Editing a minibinder against uracil phosphoribosyltransferase

The binder covers a surface of Streptomyces coelicolor uracil phosphoribosyltransferase where helices meet strands, and where arginines lie among leucines and aromatic rings. It is an 80-residue minibinder that faces this surface with its second and third helices.

Target sequence: MRLHVVDHPLVAHKLTTLRDQRTDSATFRRLADELVTLLAYEATRDVRTEQVDIHTPVSRTTGVKLSHPRPLVVPILRAGLGMLDGMVRLLPTAEVGFLGMVRNEETLQASTYATRMPDDLSGRQVYVLDPMLATGGTLVASIRELIKRGADDVTAVVLLAAPEGVELMERELAGTPVTVVTASVDERLNEQGYIVPGLGDAGDRMYGAAE

Starting binder: MTEAEDAAQLLREIDQVFDRIMEAAEAQERRHGHGNSIVNEAKALVRDFRIELEHLNTNPRLLQTFKDFLENVLEAVRQQ

Here is the predicted structure of the unmutated complex.
Amino acid sequence: MRLHVVDHPLVAHKLTTLRDQRTDSATFRRLADELVTLLAYEATRDVRTEQVDIHTPVSRTTGVKLSHPRPLVVPILRAGLGMLDGMVRLLPTAEVGFLGMVRNEETLQASTYATRMPDDLSGRQVYVLDPMLATGGTLVASIRELIKRGADDVTAVVLLAAPEGVELMERELAGTPVTVVTASVDERLNEQGYIVPGLGDAGDRMYGAAE
Amino acid sequence: MTEAEDAAQLLREIDQVFDRIMEAAEAQERRHGHGNSIVNEAKALVRDFRIELEHLNTNPRLLQTFKDFLENVLEAVRQQ
């Protein structure tokens, strides 16, 4: 497992605005989408391409396109769905997969209840979207499910991380082909599970307070 | 704007699947007197996705894949 913290002044600026409690939900969603795109741009530096012959209005030339098998984008439901549009726009021919997971309240074990994705993920570059890496349990469980399906190249794009969640992923996904890309690793989780200084609950910030 | 027309049709179809998921969830709750983790997650998913779809710039291929996933969610709820 590798960690990549994106060090870019525009990423830092947009994250600062997302942190600010005065930022309303509409502005938050727009900036979160923009931040996703910037983080995904950094995360896809090694996306695989193949050559293609094309004609410009002036001449023939050789360009590139995303290679096969196409990358797979998997948003961690529910909050990761808000990151999907920005990611798919960046990766124009990527496939999208969905993984519905529930947690057993007694055992705290995660299990799948519904899926829609290719059966075999080997040879694909898989990009997992989750806005917050707090404790890391859901992200680890989701990535393990992808690895069970053959995933051998997984990149998780998160807006913000706590060191506790990073440490869990380092422990539980040791020796696995996983990279985490984030705008920041913050100071800690508080007793309520919030990232400190954080930005609050991402779902509440994007969609308004929970009902 | 054939792509825009396809997306609009798929969004209407997705909204119908949302209704069916809610109907199945409510039927399960009536039979058992309470929800369960899958039913509760499915209801929350419908609520959040309706909000998110209002703000997405989505293409028909993505919407079709999402609809297919929701059909699997519906089946999972019906088995509860």

Every structure and binding outcome here is computed rather than measured. Each round edits the current lead, initially the starting binder, and edits carry forward only when the variant takes the lead.

Round 1 makes R61Y+D68E, and the variant is predicted to keep the starting affinity. In helix 3, binder R61 hydrogen-bonds to the backbone of target A94, whereas tyrosine bonds to the backbone of target V96 and rests against that residue. Binder E68 preserves the salt bridge to target R116. Binder E41 loses its bridge to target R78, with no evident net cost.

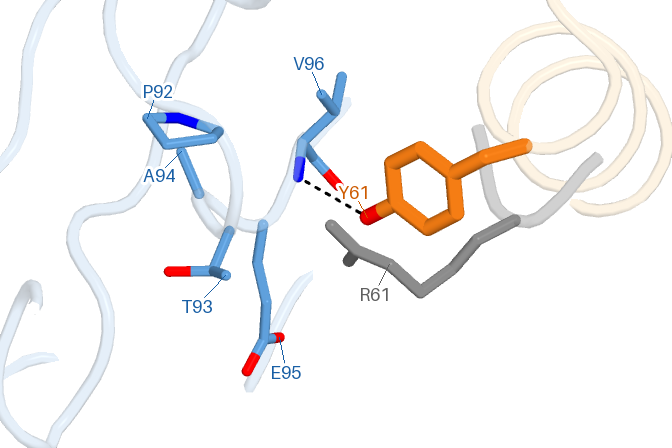
R61Y beside target A94 and V96, with the old side chain gray, the new one orange and target residues blue. Only one of the repeated predictions is pictured each time, with dashes for its possible hydrogen bonds; a bond that most other predictions lack is treated as absent in the text.

Round 2 tries H55F+T65A; modelled binding holds steady. Binder F55, in helix 2, stays against target R29 but cannot make histidine's hydrogen bond. The small binder A65 loses target F98 while still touching target R116. Neither lost contact appears essential.

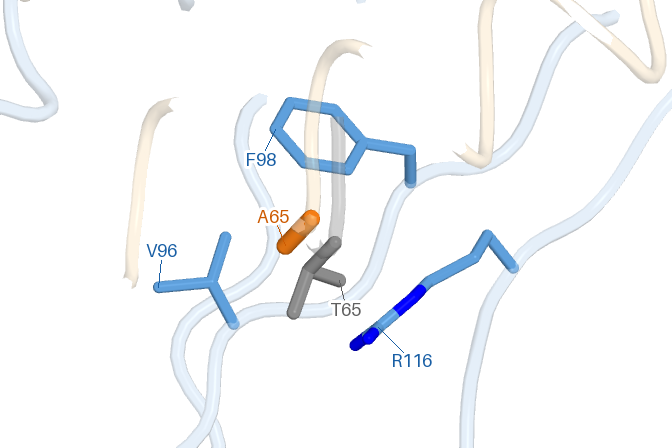
T65A with target V96, F98 and R116.

In round 3, D48E+E52T+H55Q+V73L is predicted to be neutral for affinity. Binder E48 still pairs with target R78, binder Q55 still hydrogen-bonds to target R29, and binder L73 still meets target Y113. The shorter binder T52 gives up target L81 and the hydrogen bond to target Y207, but most roles survive, which may explain the tie.

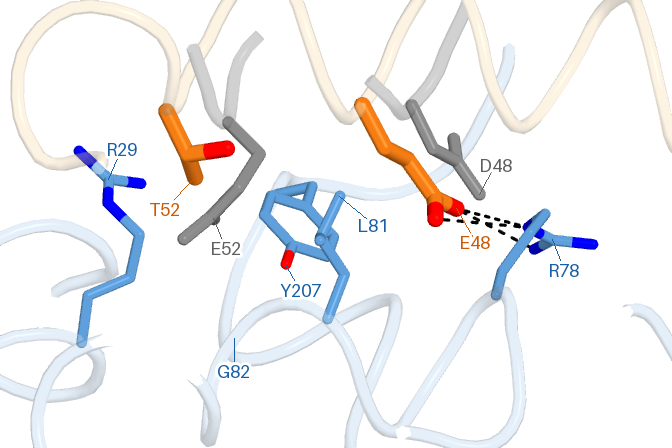
E52T and D48E with target R78, L81 and Y207.

Relative to the current lead, S37P+I38V+H55F+D68E in round 4 seems to leave predicted complex formation unaffected. Binder P37, like the serine, only grazes the target, and binder V38 covers target V102 and Y113 as isoleucine does. Binder F55 trades its hydrogen bond for contact with target Y207, while binder E68 keeps the salt bridge.

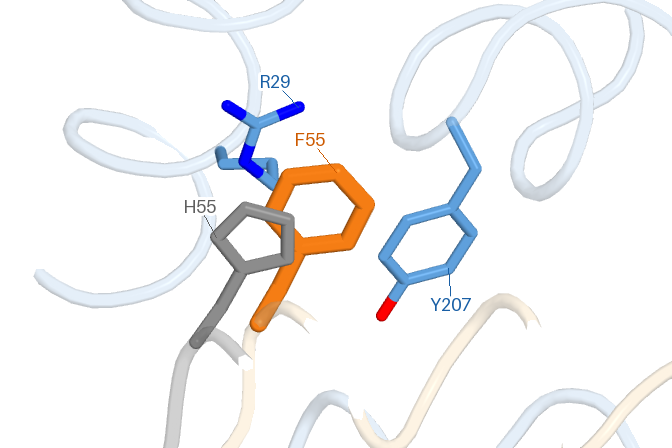
H55F with target R29 and Y207.

The round 5 variant, F49Y+E52Q+H55F+D68E, is expected to match the current lead's affinity. Binder Y49 retains target L77 and L81 and adds a hydrogen bond to the backbone of target R78. Binder Q52 touches target Y207 but loses the hydrogen bond to it, along with target L81. Binder F55 and E68 behave much as before, so gains and losses may cancel.

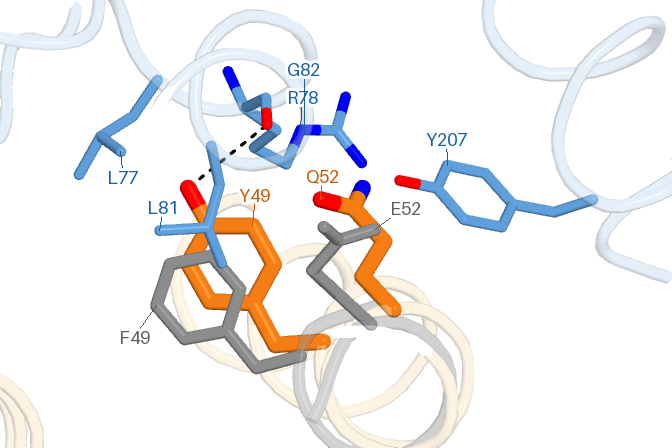
F49Y and E52Q with target L77, R78, L81 and Y207.

Round 6 tries A44Q+F69W; computed binding stays level. Binder Q44 lies against target R78, as alanine does. Binder F69 nestles among target L77, F98 to G100 and A114 to R116. Tryptophan loses target L99 and G100 but hydrogen-bonds to the backbone of target A114, suggesting that this site accepts either aromatic.

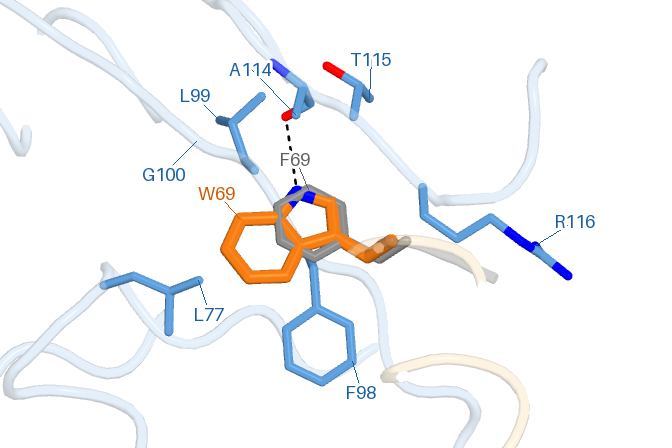
F69W with target L77, F98 to G100 and A114 to R116.

In round 7, E52Q+F66L enhances predicted affinity, and the variant becomes the current lead. Binder Q52 keeps target L81 and Y207, exchanging the hydrogen bond to that tyrosine for bonds to the backbone of target R78 and G82. An amide can donate to backbone carbonyls, which a charged glutamate cannot. Binder L66 still touches target F98. The new bonds are a plausible cause, but they are absent with the same glutamine in round 5, and neither edit is tested alone.

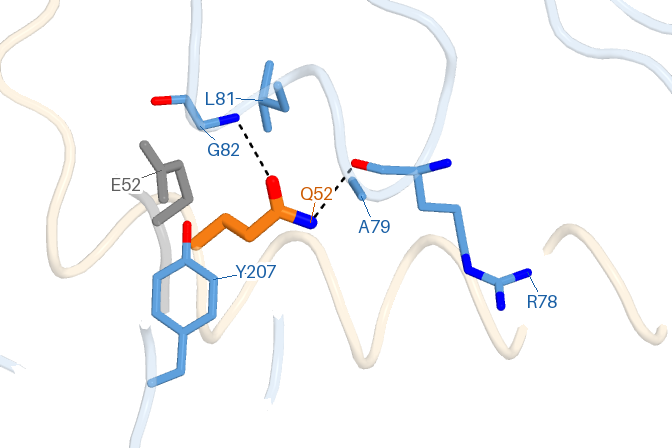
E52Q with target R78, L81, G82 and Y207.

Against the new lead, S37P+R47H in round 8 appears to leave modelled complex formation unchanged. Binder position 37 only brushes target V102, and binder position 47 has no stable partner before or after. Such peripheral side chains probably have little to offer or lose.

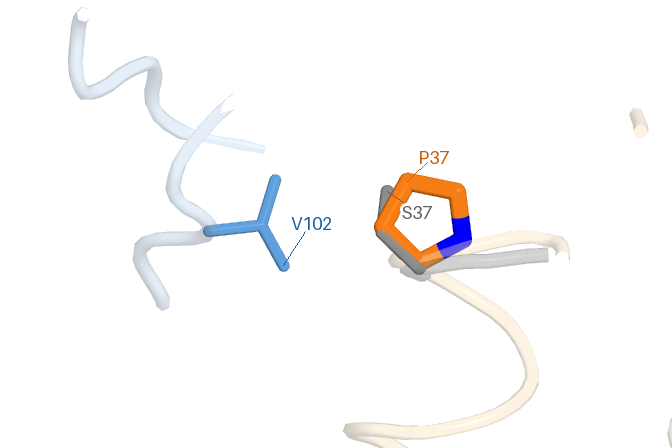
S37P with target V102.

The round 9 variant, I38V+R47H, is predicted to retain the current lead's affinity. Binder V38 is a carbon smaller than isoleucine yet still reaches target V102 and Y113, and binder H47 again finds no lasting contact.

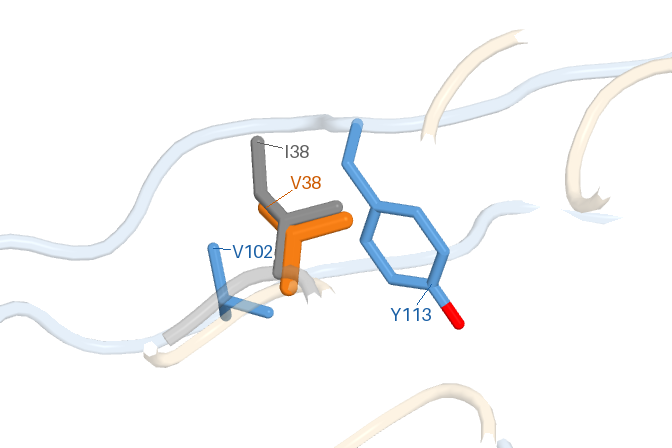
I38V with target V102 and Y113.

Round 10 tries I38V+H55Y+L62V+D68E; modelled binding rises slightly, and all four edits carry forward. Binder Y55 lies against target R29 and Y207 without histidine's hydrogen bond. Binder V62 settles on target V96, whereas leucine only skims target V88. Binder V38 and E68 keep their predecessors' contacts. A better fit at binder position 55 or 62 could account for the small gain, but their shares cannot be separated.

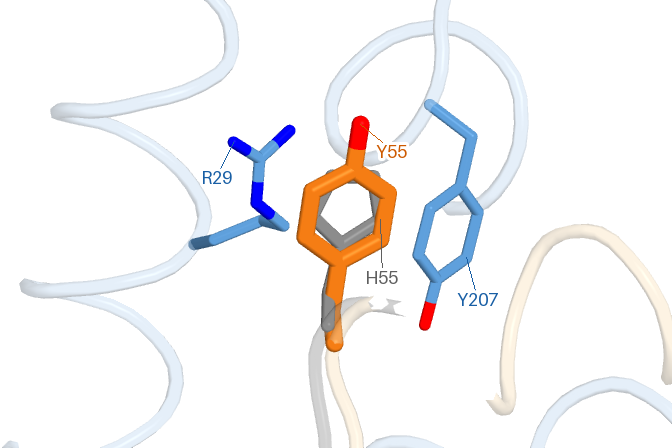
H55Y with target R29 and Y207.

In round 11, L45E+D48Q+Q52W+L66Y reduces predicted affinity. Neutral binder Q48 loses the salt bridge to target R78, and binder E45 touches that arginine without replacing the bridge. Binder W52 spreads onto target R78 and A79, while binder F49 loses target L77 and R78. Binder Y66 stays on target F98. The missing charge pair and crowding by tryptophan may both contribute.

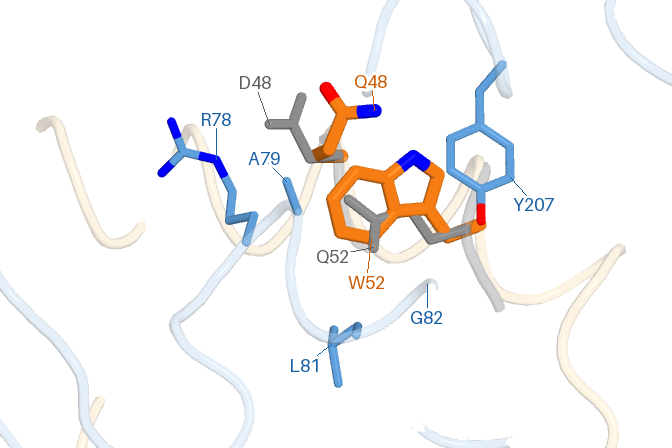
Q52W and D48Q with target R78, A79, L81 and Y207.

Relative to the current lead, S37K+A44W+T58N+L66F in round 12 seems to disfavor the modelled complex. Binder K37 gains target R103 and N104, but binder N58 loses threonine's faint contact with target D85 and V88. Bulky binder W44 sits on target R78, which loses its bridge to binder E41 and its contact with binder L45. That disturbance may matter, as may undoing a round 7 edit, although binder F66 still meets target F98.

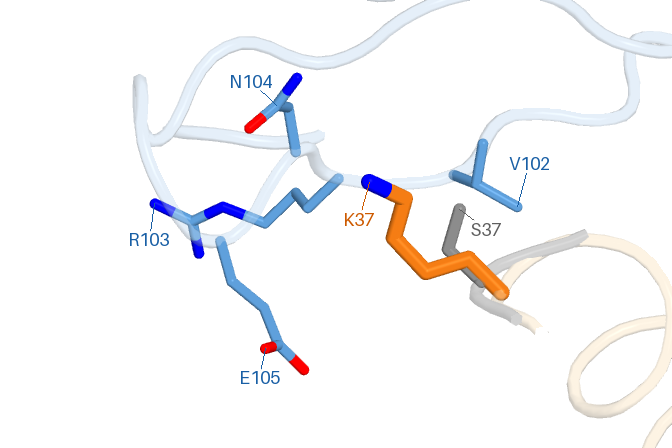
S37K with target V102, R103, N104 and E105.

The round 13 variant, R47H+T58L, is expected to gain a little affinity and becomes the current lead. Binder H47 remains unengaged. In the loop between helices 2 and 3, binder L58 now rests on target L84, and binder L56 gains target L81 and G82. Binder Q52 also recovers the bond to target G82 that lapses in round 10. Snugger hydrophobic packing of the loop is a reasonable inference, though T58L is not tested alone.

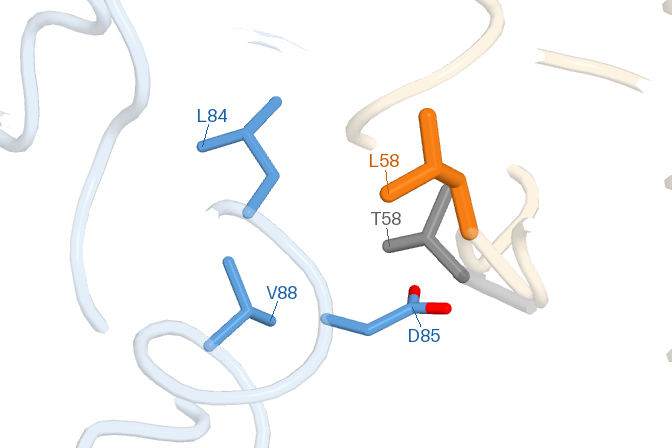
T58L with target L84, D85 and V88.

Round 14 tries A44D+Y55D; predicted binding holds steady. Binder D44 forms a salt bridge with target R78, and binder D55 forms one with target R29 while losing target Y207. Charged groups must shed water to pair, and that cost, together with the lost ring contact, may offset the bridges.

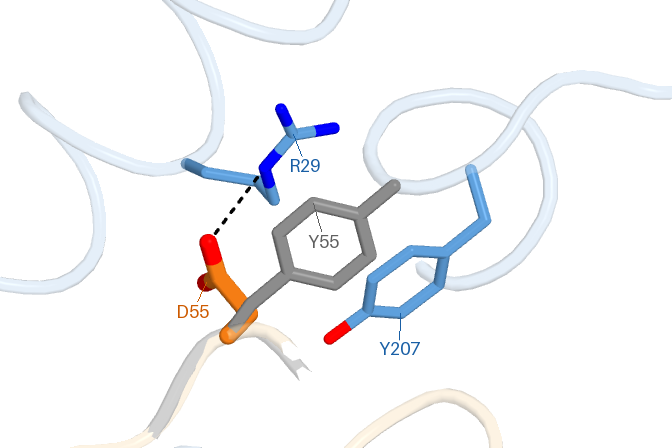
Y55D with target R29 and Y207.

In round 15, A44Y+I51F+L56Y+F69N sharply reduces predicted affinity. Small, polar binder N69 keeps only target F98 and R116 from the phenylalanine's broad site. Binder F51 moves from target Y207 to E211, and binder Y56 loses target L81 and D85 while bonding to target Y207. With binder Y44 against it, target R78 loses its polar links to binder E41 and Q52. Vacating the aromatic site is a likely cost, but any of the four edits may contribute.

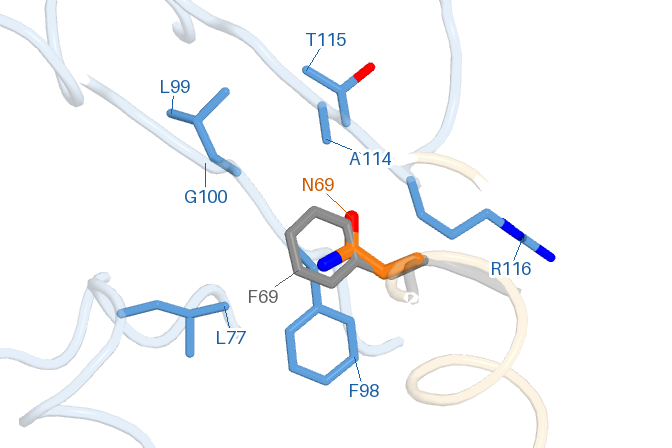
F69N with target L77, F98 to G100 and A114 to R116.

Compared with the current lead, A44Q+D48A+Y55Q+L58R in round 16 is computed to disfavor complex formation. Binder A48 cannot form a salt bridge with target R78, binder Q55 leaves target R29 and Y207, and binder R58 leaves target L84. A new hydrogen bond from binder Q44 to target R78 apparently cannot repay these losses.

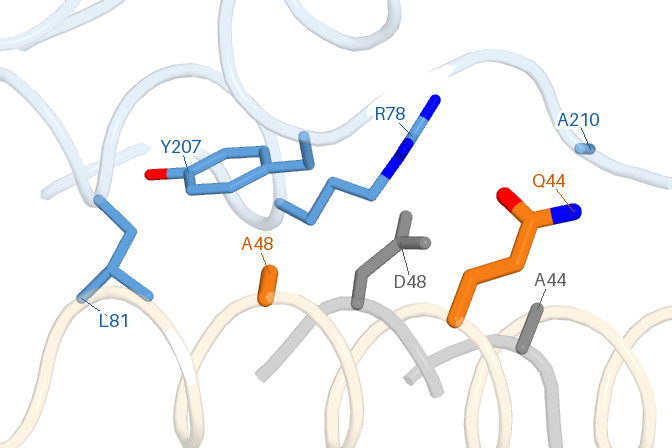
D48A and A44Q with target R78, L81 and Y207.

The round 17 variant, S37P+Y55F, is predicted to keep the current lead's affinity. Binder P37 sits more loosely on target V102 than serine does. Binder F55 retains target R29 and Y207, suggesting that the tyrosine's hydroxyl is dispensable.

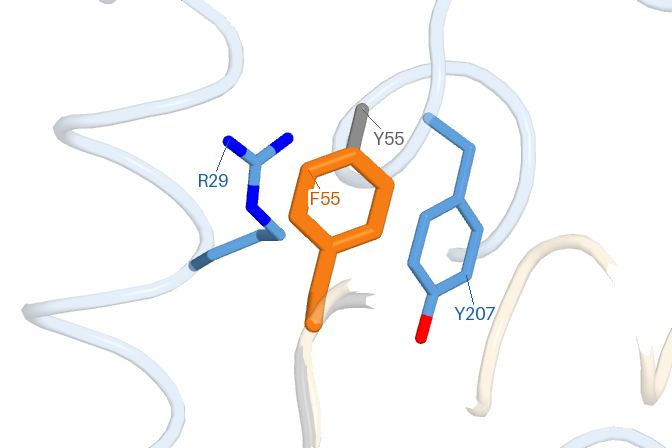
Y55F with target R29 and Y207.

Round 18 tries A44E+Y55F; modelled binding is about the same. Binder F55 again preserves the ring contacts, and binder E44 adds a salt bridge to target R78. As in round 14, another acid brings no net gain, perhaps because binder E41 and D48 already pair with that arginine.

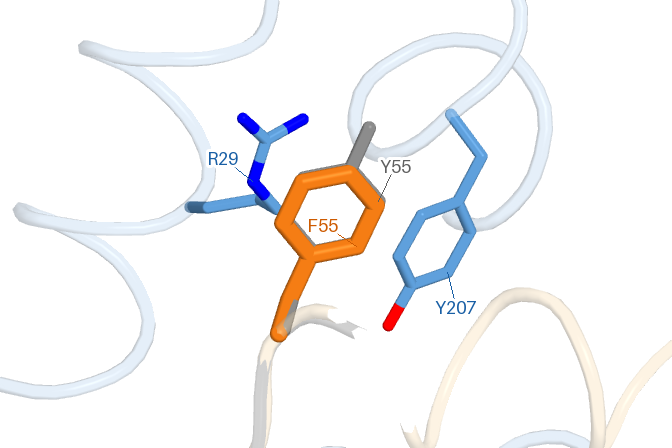
Y55F beside target R29 and Y207.

The best design overall is the round 13 lead, carrying I38V+R47H+E52Q+H55Y+T58L+L62V+F66L+D68E. Its predicted binding is far better than that of the starting binder.

Final binder: MTEAEDAAQLLREIDQVFDRIMEAAEAQERRHGHGNSVVNEAKALVHDFRIQLEYLNLNPRVLQTLKEFLENVLEAVRQQ

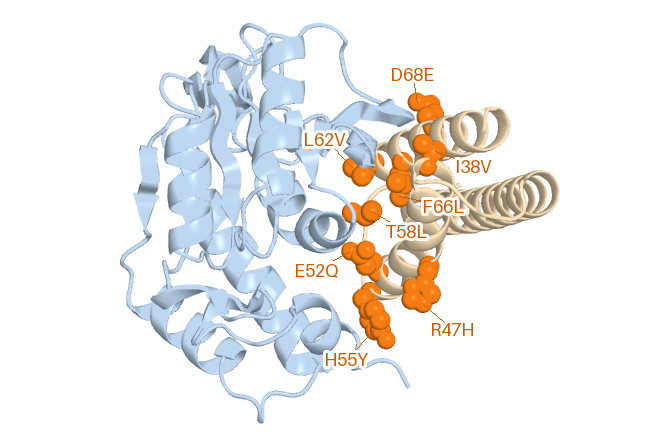
The final complex, with the target pale blue, the binder pale orange and side chains that differ from the start as orange spheres.

Along binder helix 2, the predictions favor acids at positions 41 and 48 facing target R78. Aspartate or glutamate serves at 48, and both variants lacking that charge fare worse, though each carries other edits. They also favor binder Q52 where it can reach the backbone of target R78 and G82, with binder F49 and I51 covering target L77, L81 and Y207. A ring at binder position 55 suits target R29 and Y207, although some polar replacements are tolerated.

In the binder's loop and helix 3, the predictions favor leucines at 56 and 58 against target L81 and L84, modest hydrophobic side chains at 62 and 66 against target V96 and F98, either acid at 68 for target R116, and an aromatic at 69 against the target's strands. Extra salt bridges from binder positions 44 and 55 bring no predicted benefit. The binder changes to avoid, all judged from combined edits, are bulky aromatics at 44 or 52, a neutral residue at 48, asparagine or arginine at 58, and a small polar residue at 69.